# Mutating a minibinder against a Stage 0 sporulation protein A homolog

The target was a Stage 0 sporulation protein A homolog from Eubacteriales.

Target sequence: MKRKLLIVDDEQGIVDMMRSYFSEAYDVLTAYNGKEAIQKAQMQPDLILMDINMPGMDGLSVCRNIRNHVTCPILFCERLLKIGQWSNNK

Starting binder sequence: MREKAIANALKIILAMFYIKKRSDPKDLEPAKELFSILIERFRKNFGPEEARKAVREAEEKFKANQ

Structure prediction before any mutation:
């Protein structure tokens, strides 16, 4: 069976694209905010890809909340959209 | 052409460079695996030359923001 990958990002376009890229290798779970990420972490994902810069509860806060419940690696991606905006416009 | 899809894939490739920088060394193997899957998927969708170009461009953007 495929390993579970939880993708956490408040930007739906990024989540949808990541899901499309990883769906053949992983059983992809998605979350669009910190509360949803905490709920989905209960499904015991094998890997979490976590955006740091979410409005409300950020990715570091989510990590602190779930750290004792999940044993999988948590990989942080930061400033995806902000980096692109800086290189294109300021 | 699928220029928007290529641009969005570049953002994800760039994110993988930041993940590698921010990851604990023990977590680098999962990060490398995601990067490999992403690059292979891109190569199948857009061809090997376009994949190499995307990785180079993402790396250049990553270094420019250090």
């Amino acid at each position: 069976m495929k390993r579970k990958l939880l993708i956490v990002d408040d930007e739906q376009g990024i989540v949808d694209m990541m899901r499309s890229y990883f769906s053949e290798a992983y059983d992809v779970l998605t979350a669009y905010n910190g509360k949803e990420a905490i709920q989905k972490a209960q499904m015991q994902p094998d890997l979490i890809l976590m955006d740091i810069n979410m409005p409300g509860m950020d990715g570091l806060s989510v990590c602190r909340n779930i750290r004792n419940h999940v044993t999988c690696p948590i990989l942080f991606c930061e400033r995806l959209l902000k980096i692109g905006q800086w290189s294109n416009n300021k | 052409m699928r220029e928007k899809a290529i641009a969005n894939a570049l953002k994800i490739i760039l994110a993988m460079f930041y993940i590698k920088k921010r990851s604990d060394p023990k977590d680098l193997e999962p990060a490398k695996e995601l990067f490999s899957i992403l690059i292979e998927r891109f190569r199948k969708n857009f061809g090997p030359e376009e994949a190499r170009k995307a990785v180079r461009e993402a790396e250049e953007k990553f270094k420019a923001n250090q």

All structures and outcomes below were predicted computationally, and none was tested by experiment.

## 1. F46Y

Variant F46Y gave a predicted loss of affinity against the starting design, the first baseline. Binder F46, on helix 2, had only grazed target Y21. With the added hydroxyl the binder could not be placed reliably, so the contacts did not explain the loss.

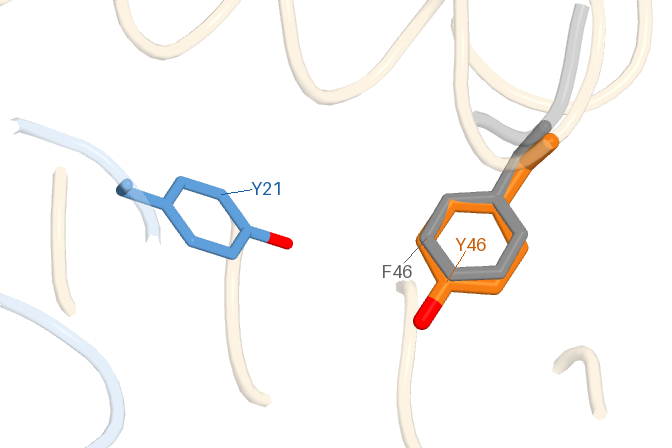
F46Y laid onto the baseline pose near target Y21, with the old side chain in gray, the new one in orange and the target in blue. The close-ups each come from a single predicted structure, whose polar contacts are dashed; only those that persist from model to model count as bonds in the text.

## 2. A31E

With A31E introduced, the predicted affinity of the binder fell sharply. Binder A31, on helix 2, had made slight contact with target L75, and the variant had no dependable pose. A larger, charged side chain probably fitted poorly against this nonpolar surface.

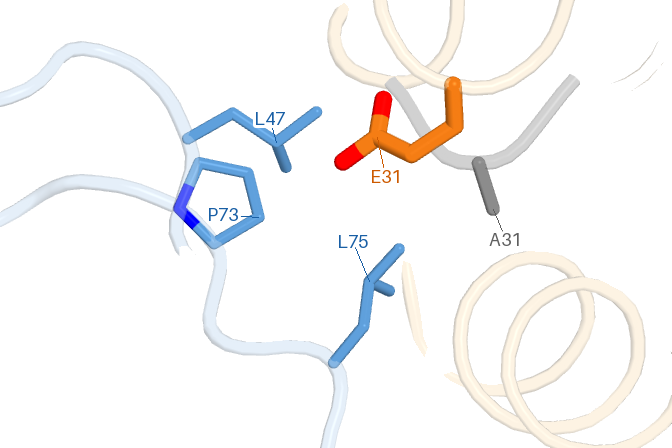
A31E beside target L47, P73 and L75.

## 3. A15R

When A15R was put into the binder, predicted affinity rose. On helix 1, alanine had scarcely reached target C77 and L80, whereas arginine formed salt bridges with target D9 and E11. A long, positive side chain apparently made use of an acidic patch beyond alanine's reach. Binder I19 also gained target F76, while binder A9 lost target Y21. This variant became the baseline.

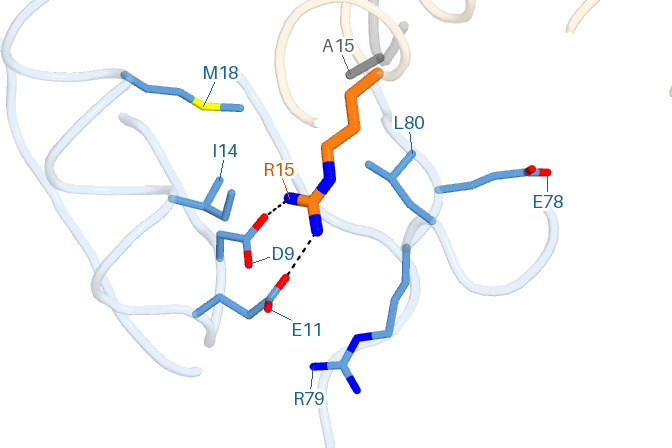
A15R among target D9, E11, I14, M18 and L80.

## 4. L38A

Variant L38A produced a large gain in predicted affinity. The helix 2 leucine had packed against target Y21 and F22, and alanine kept only F22. Meanwhile binder I12 gained target Y21 and binder R15 gained target I14 and M18, although other helix 1 contacts, to target I14, M17 and L49, were lost. Removing bulk may have let the helices settle better around the target's aromatic rings. A15R/L38A became the baseline.

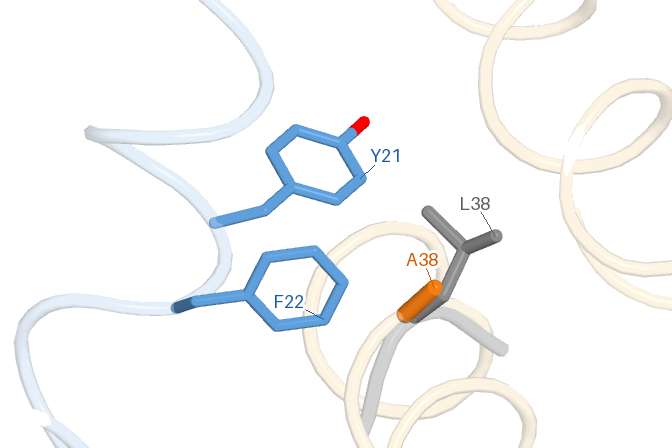
L38A beside target Y21 and F22.

## 5. L34Y

With L34Y introduced, predicted affinity dropped steeply. Binder L34, on helix 2, had nestled against target F22, Y26 and L47, and the variant could not be positioned with confidence. This hydrophobic site probably had trouble accommodating a rigid ring with a polar tip.

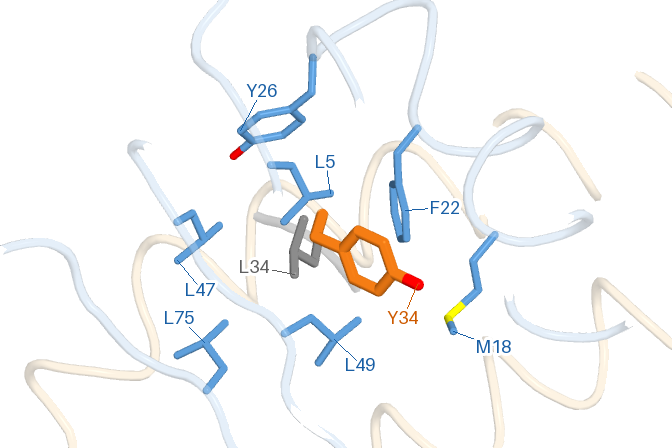
L34Y laid onto the baseline pose among target L5, F22, Y26, L47 and L49.

## 6. R15K/F42I

When R15K/F42I was put into the binder, predicted affinity fell. Lysine kept the salt bridge to target D9 and exchanged target E11 for D51, but lacked arginine's packing on target M18 and R79. On helix 2, binder I42 rested against target Y21, which phenylalanine had only brushed. Arginine's broader contact may have mattered, but neither mutation was tested alone.

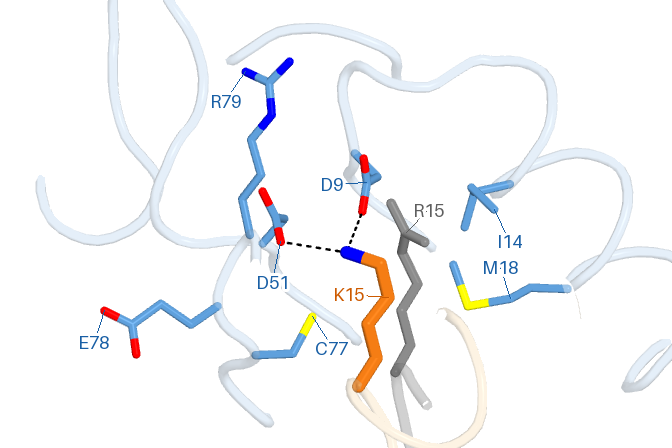
R15K among target D9, I14, M18, D51, C77 and R79.

## 7. R22H/K44Y

Variant R22H/K44Y showed a predicted loss of affinity. Binder R22, on helix 1, had formed a salt bridge with target E78 and packed against target I52 and F76. Histidine instead hydrogen-bonded to target E78 and touched target W86. On helix 2, K44Y gave up a salt bridge to target E24 for no lasting contact. Removing two charge pairs was a plausible cause, though their shares could not be separated.

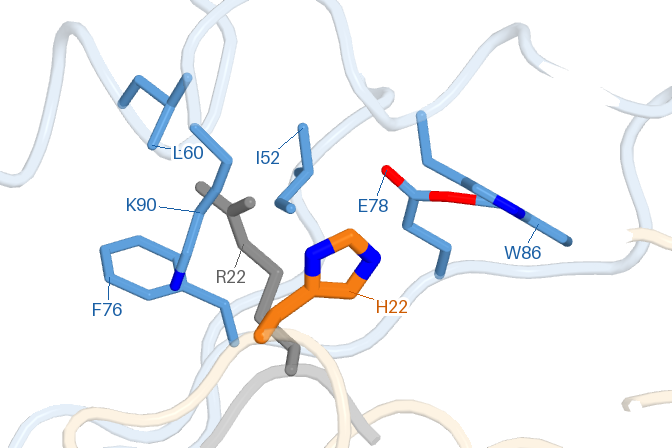
R22H near target I52, F76, E78 and W86.

## 8. K11Y

With K11Y introduced, computed affinity declined. The helix 1 lysine had touched target I14, and tyrosine added target L80 and I83. Nearby, however, binder R15 switched a salt bridge from target E11 to D51 and lost target M18. The extra packing may not have paid for that rearrangement, although the contacts did not settle the cause.

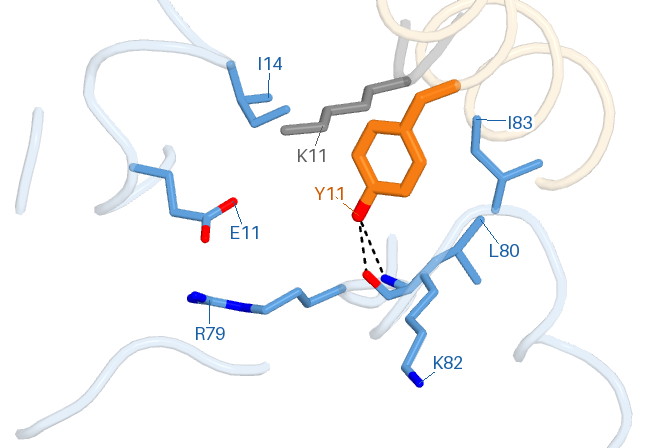
K11Y near target E11, I14, L80 and I83.

## 9. Y18I/L34F

When Y18I/L34F went into the binder, predicted affinity decreased. Binder Y18, on helix 1, had lain against target E78 and R79, while isoleucine hardly reached E78. Binder F34 kept target F22 and Y26, lost L47, and added L5, L49 and L75. Binder R15 also lost packing on target I14, M18 and R79. Either the smaller residue at position 18 or the larger one at 34 could have disturbed the fit.

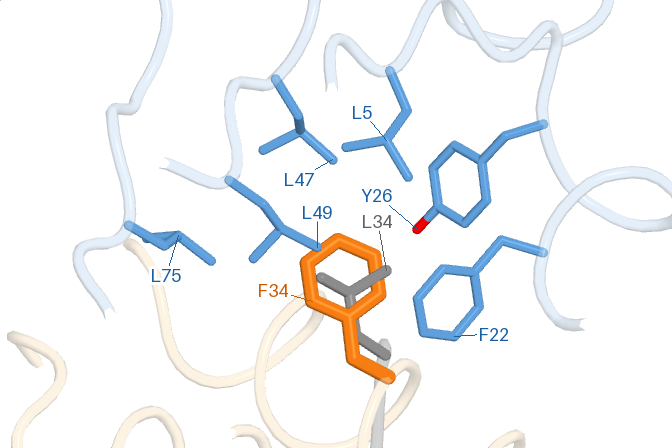
L34F among target L5, F22, Y26, L47, L49 and L75.

## 10. I12L

Variant I12L was about level with the baseline in predicted affinity. Both side chains packed from helix 1 against target M17, M18 and Y21, consistent with their similar size and hydrophobicity. Binder M16 gained target L49, while binder K11 and Y18 lost contacts. The baseline remained A15R/L38A.

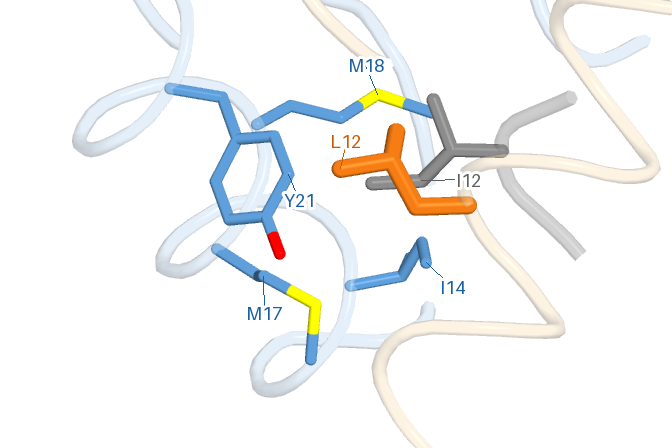
I12L beside target I14, M17, M18 and Y21.

## 11. M16Y

With M16Y introduced, the binder's modelled affinity fell. Methionine had reached from helix 1 to target F22, but tyrosine found no stable partner. Despite some new packing elsewhere, binder P30 lost target L47 and L75, and binder E33 lost its hydrogen bond to target Y26. The rigid ring may have displaced helix 2 where flexible methionine had fitted.

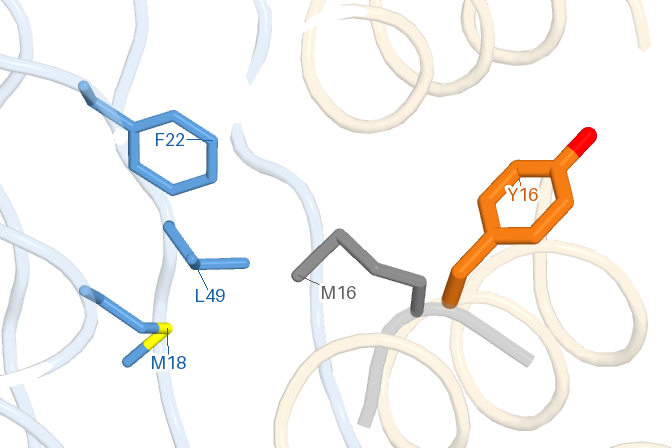
M16Y near target M18, F22 and L49.

## 12. P30E

When P30E was put into the binder, predicted affinity held roughly steady. The helix 2 proline had packed against target L47, P73 and L75, and glutamate kept the first two. Its methylene groups probably stood in for much of the proline ring. The mutation was not carried forward.

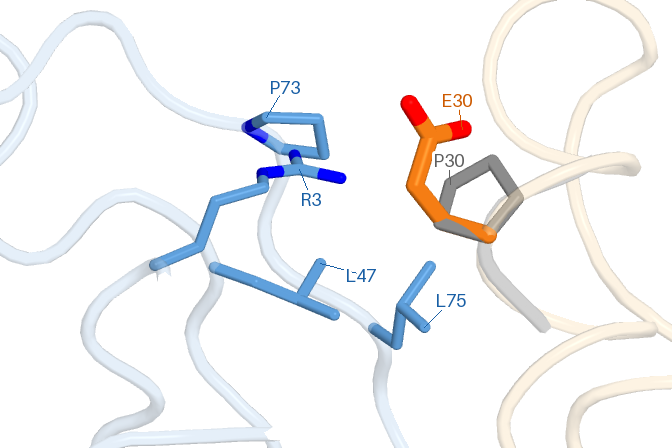
P30E near target R3, L47, P73 and L75.

## 13. R15D/A38M

Variant R15D/A38M brought a large predicted loss of affinity. Aspartate paired with target R79 but gave up the salt bridges to target D9 and E11, placing a negative charge near that acidic patch. Binder M38 reached target Y21, and binder I12 lost that contact, reversing a shift seen with L38A. Both the charge reversal and the restored bulk could have contributed.

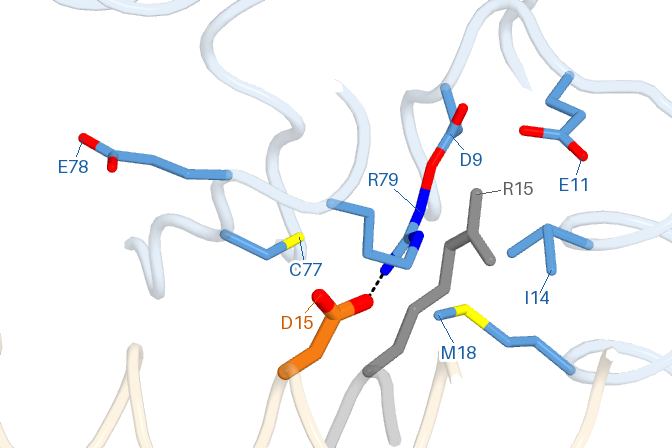
R15D among target D9, E11, C77 and R79.

## 14. N8A/L34Y

With N8A/L34Y introduced, predicted affinity fell far below the baseline. Binder N8, on helix 1, had only skimmed target I14 and M17, whereas binder L34 had packed against target F22, Y26 and L47. No trustworthy pose emerged. L34Y alone had behaved similarly, so it was the likely cause, and the effect of N8A stayed unknown.

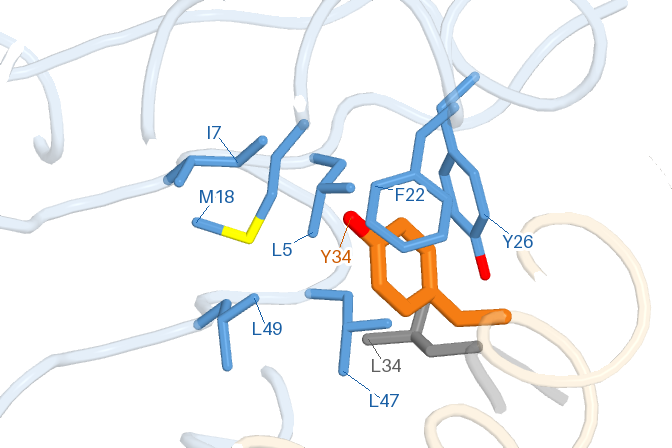
L34Y from the double variant, laid onto the baseline pose among target F22, Y26, L47 and L49.

## 15. K11Y/I12L

When K11Y/I12L was put into the binder, predicted affinity rose. Where lysine had touched only target I14, binder Y11 packed against target I14, L80, L81, I83 and W86 and hydrogen-bonded to the backbone of target L81. Binder L12 kept target M17, M18 and Y21 and added I14. Binder R15 gained a salt bridge to target D51 and moved away from the like charge of target R79, while losing target M18.

On the same baseline, K11Y alone had been unfavorable and I12L neutral, so the predicted gain required the pair. Leucine's different branching may have let the neighboring tyrosine seat more fully. Both mutations joined the baseline.

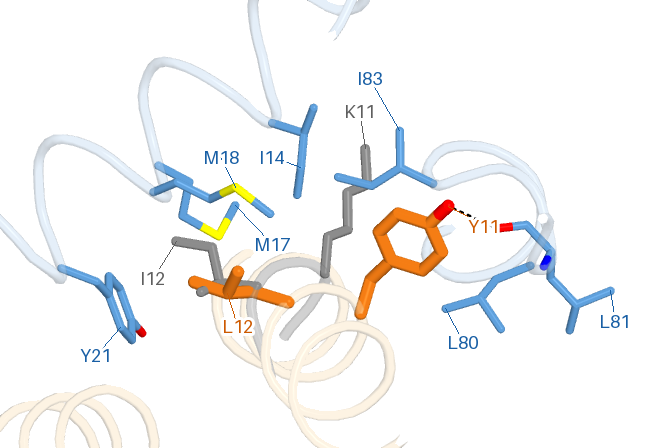
K11Y/I12L among target I14, M17, M18, Y21, L80, L81 and I83.

## 16. P30D

Variant P30D led to a steep predicted loss of affinity. Aspartate kept target L47 and formed a salt bridge with target R3, but lost target P73. On helix 1, binder Y11 lost target L80 and its hydrogen bond to target L81, and binder N8 lost target I83. Charge alone seemed an unlikely cause, since glutamate had been tolerated, albeit on the previous baseline. The shorter aspartate may have offered too little nonpolar surface.

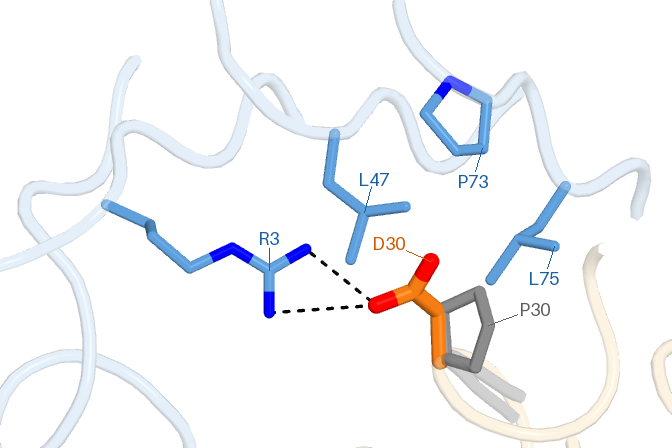
P30D near target R3, L47, P73 and L75.

## The resulting design

The best design was K11Y/I12L/A15R/L38A, with a confidently modelled interface and a predicted affinity far above that of the start.

Final binder sequence: MREKAIANALYLILRMFYIKKRSDPKDLEPAKELFSIAIERFRKNFGPEEARKAVREAEEKFKANQ

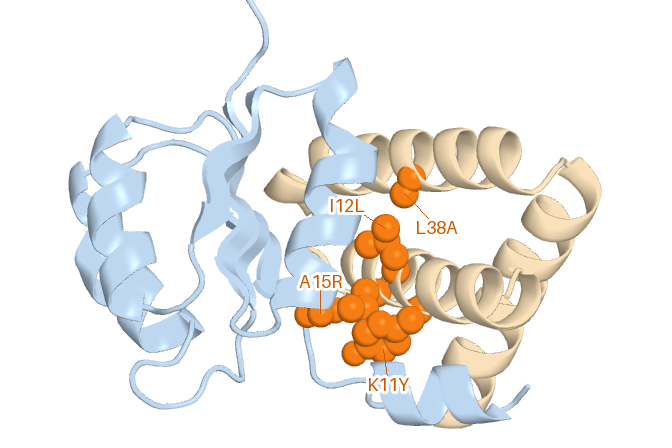
The final complex, with the target in pale blue, the binder in pale orange and the K11Y/I12L/A15R/L38A side chains as orange spheres.

## What the predictions favored

On binder helix 1, the predictions favored arginine at position 15, paired with target D9 and D51. They favored tyrosine at 11 only alongside leucine at 12, the two covering target residues from I14 to Y21 and from L80 to W86. Binder M16 and I19 supplied further hydrophobic packing, and binder R22 paired with target E78.

On binder helix 2, fit appeared to matter more than size. The preferred residues were a small alanine at 38 against target F22, leucine at 34 among target F22, Y26, L47 and L49, and proline at 30 against target L47 and P73. Binder E33 added polar contacts with target R3 and Y26.

The predictions argued against tyrosine at binder positions 16, 34 and 46, glutamate at 31, aspartate at 30 and bulk at 38. Replacing binder R15, Y18, R22 or K44 also looked unfavorable, though that evidence came only from double mutations.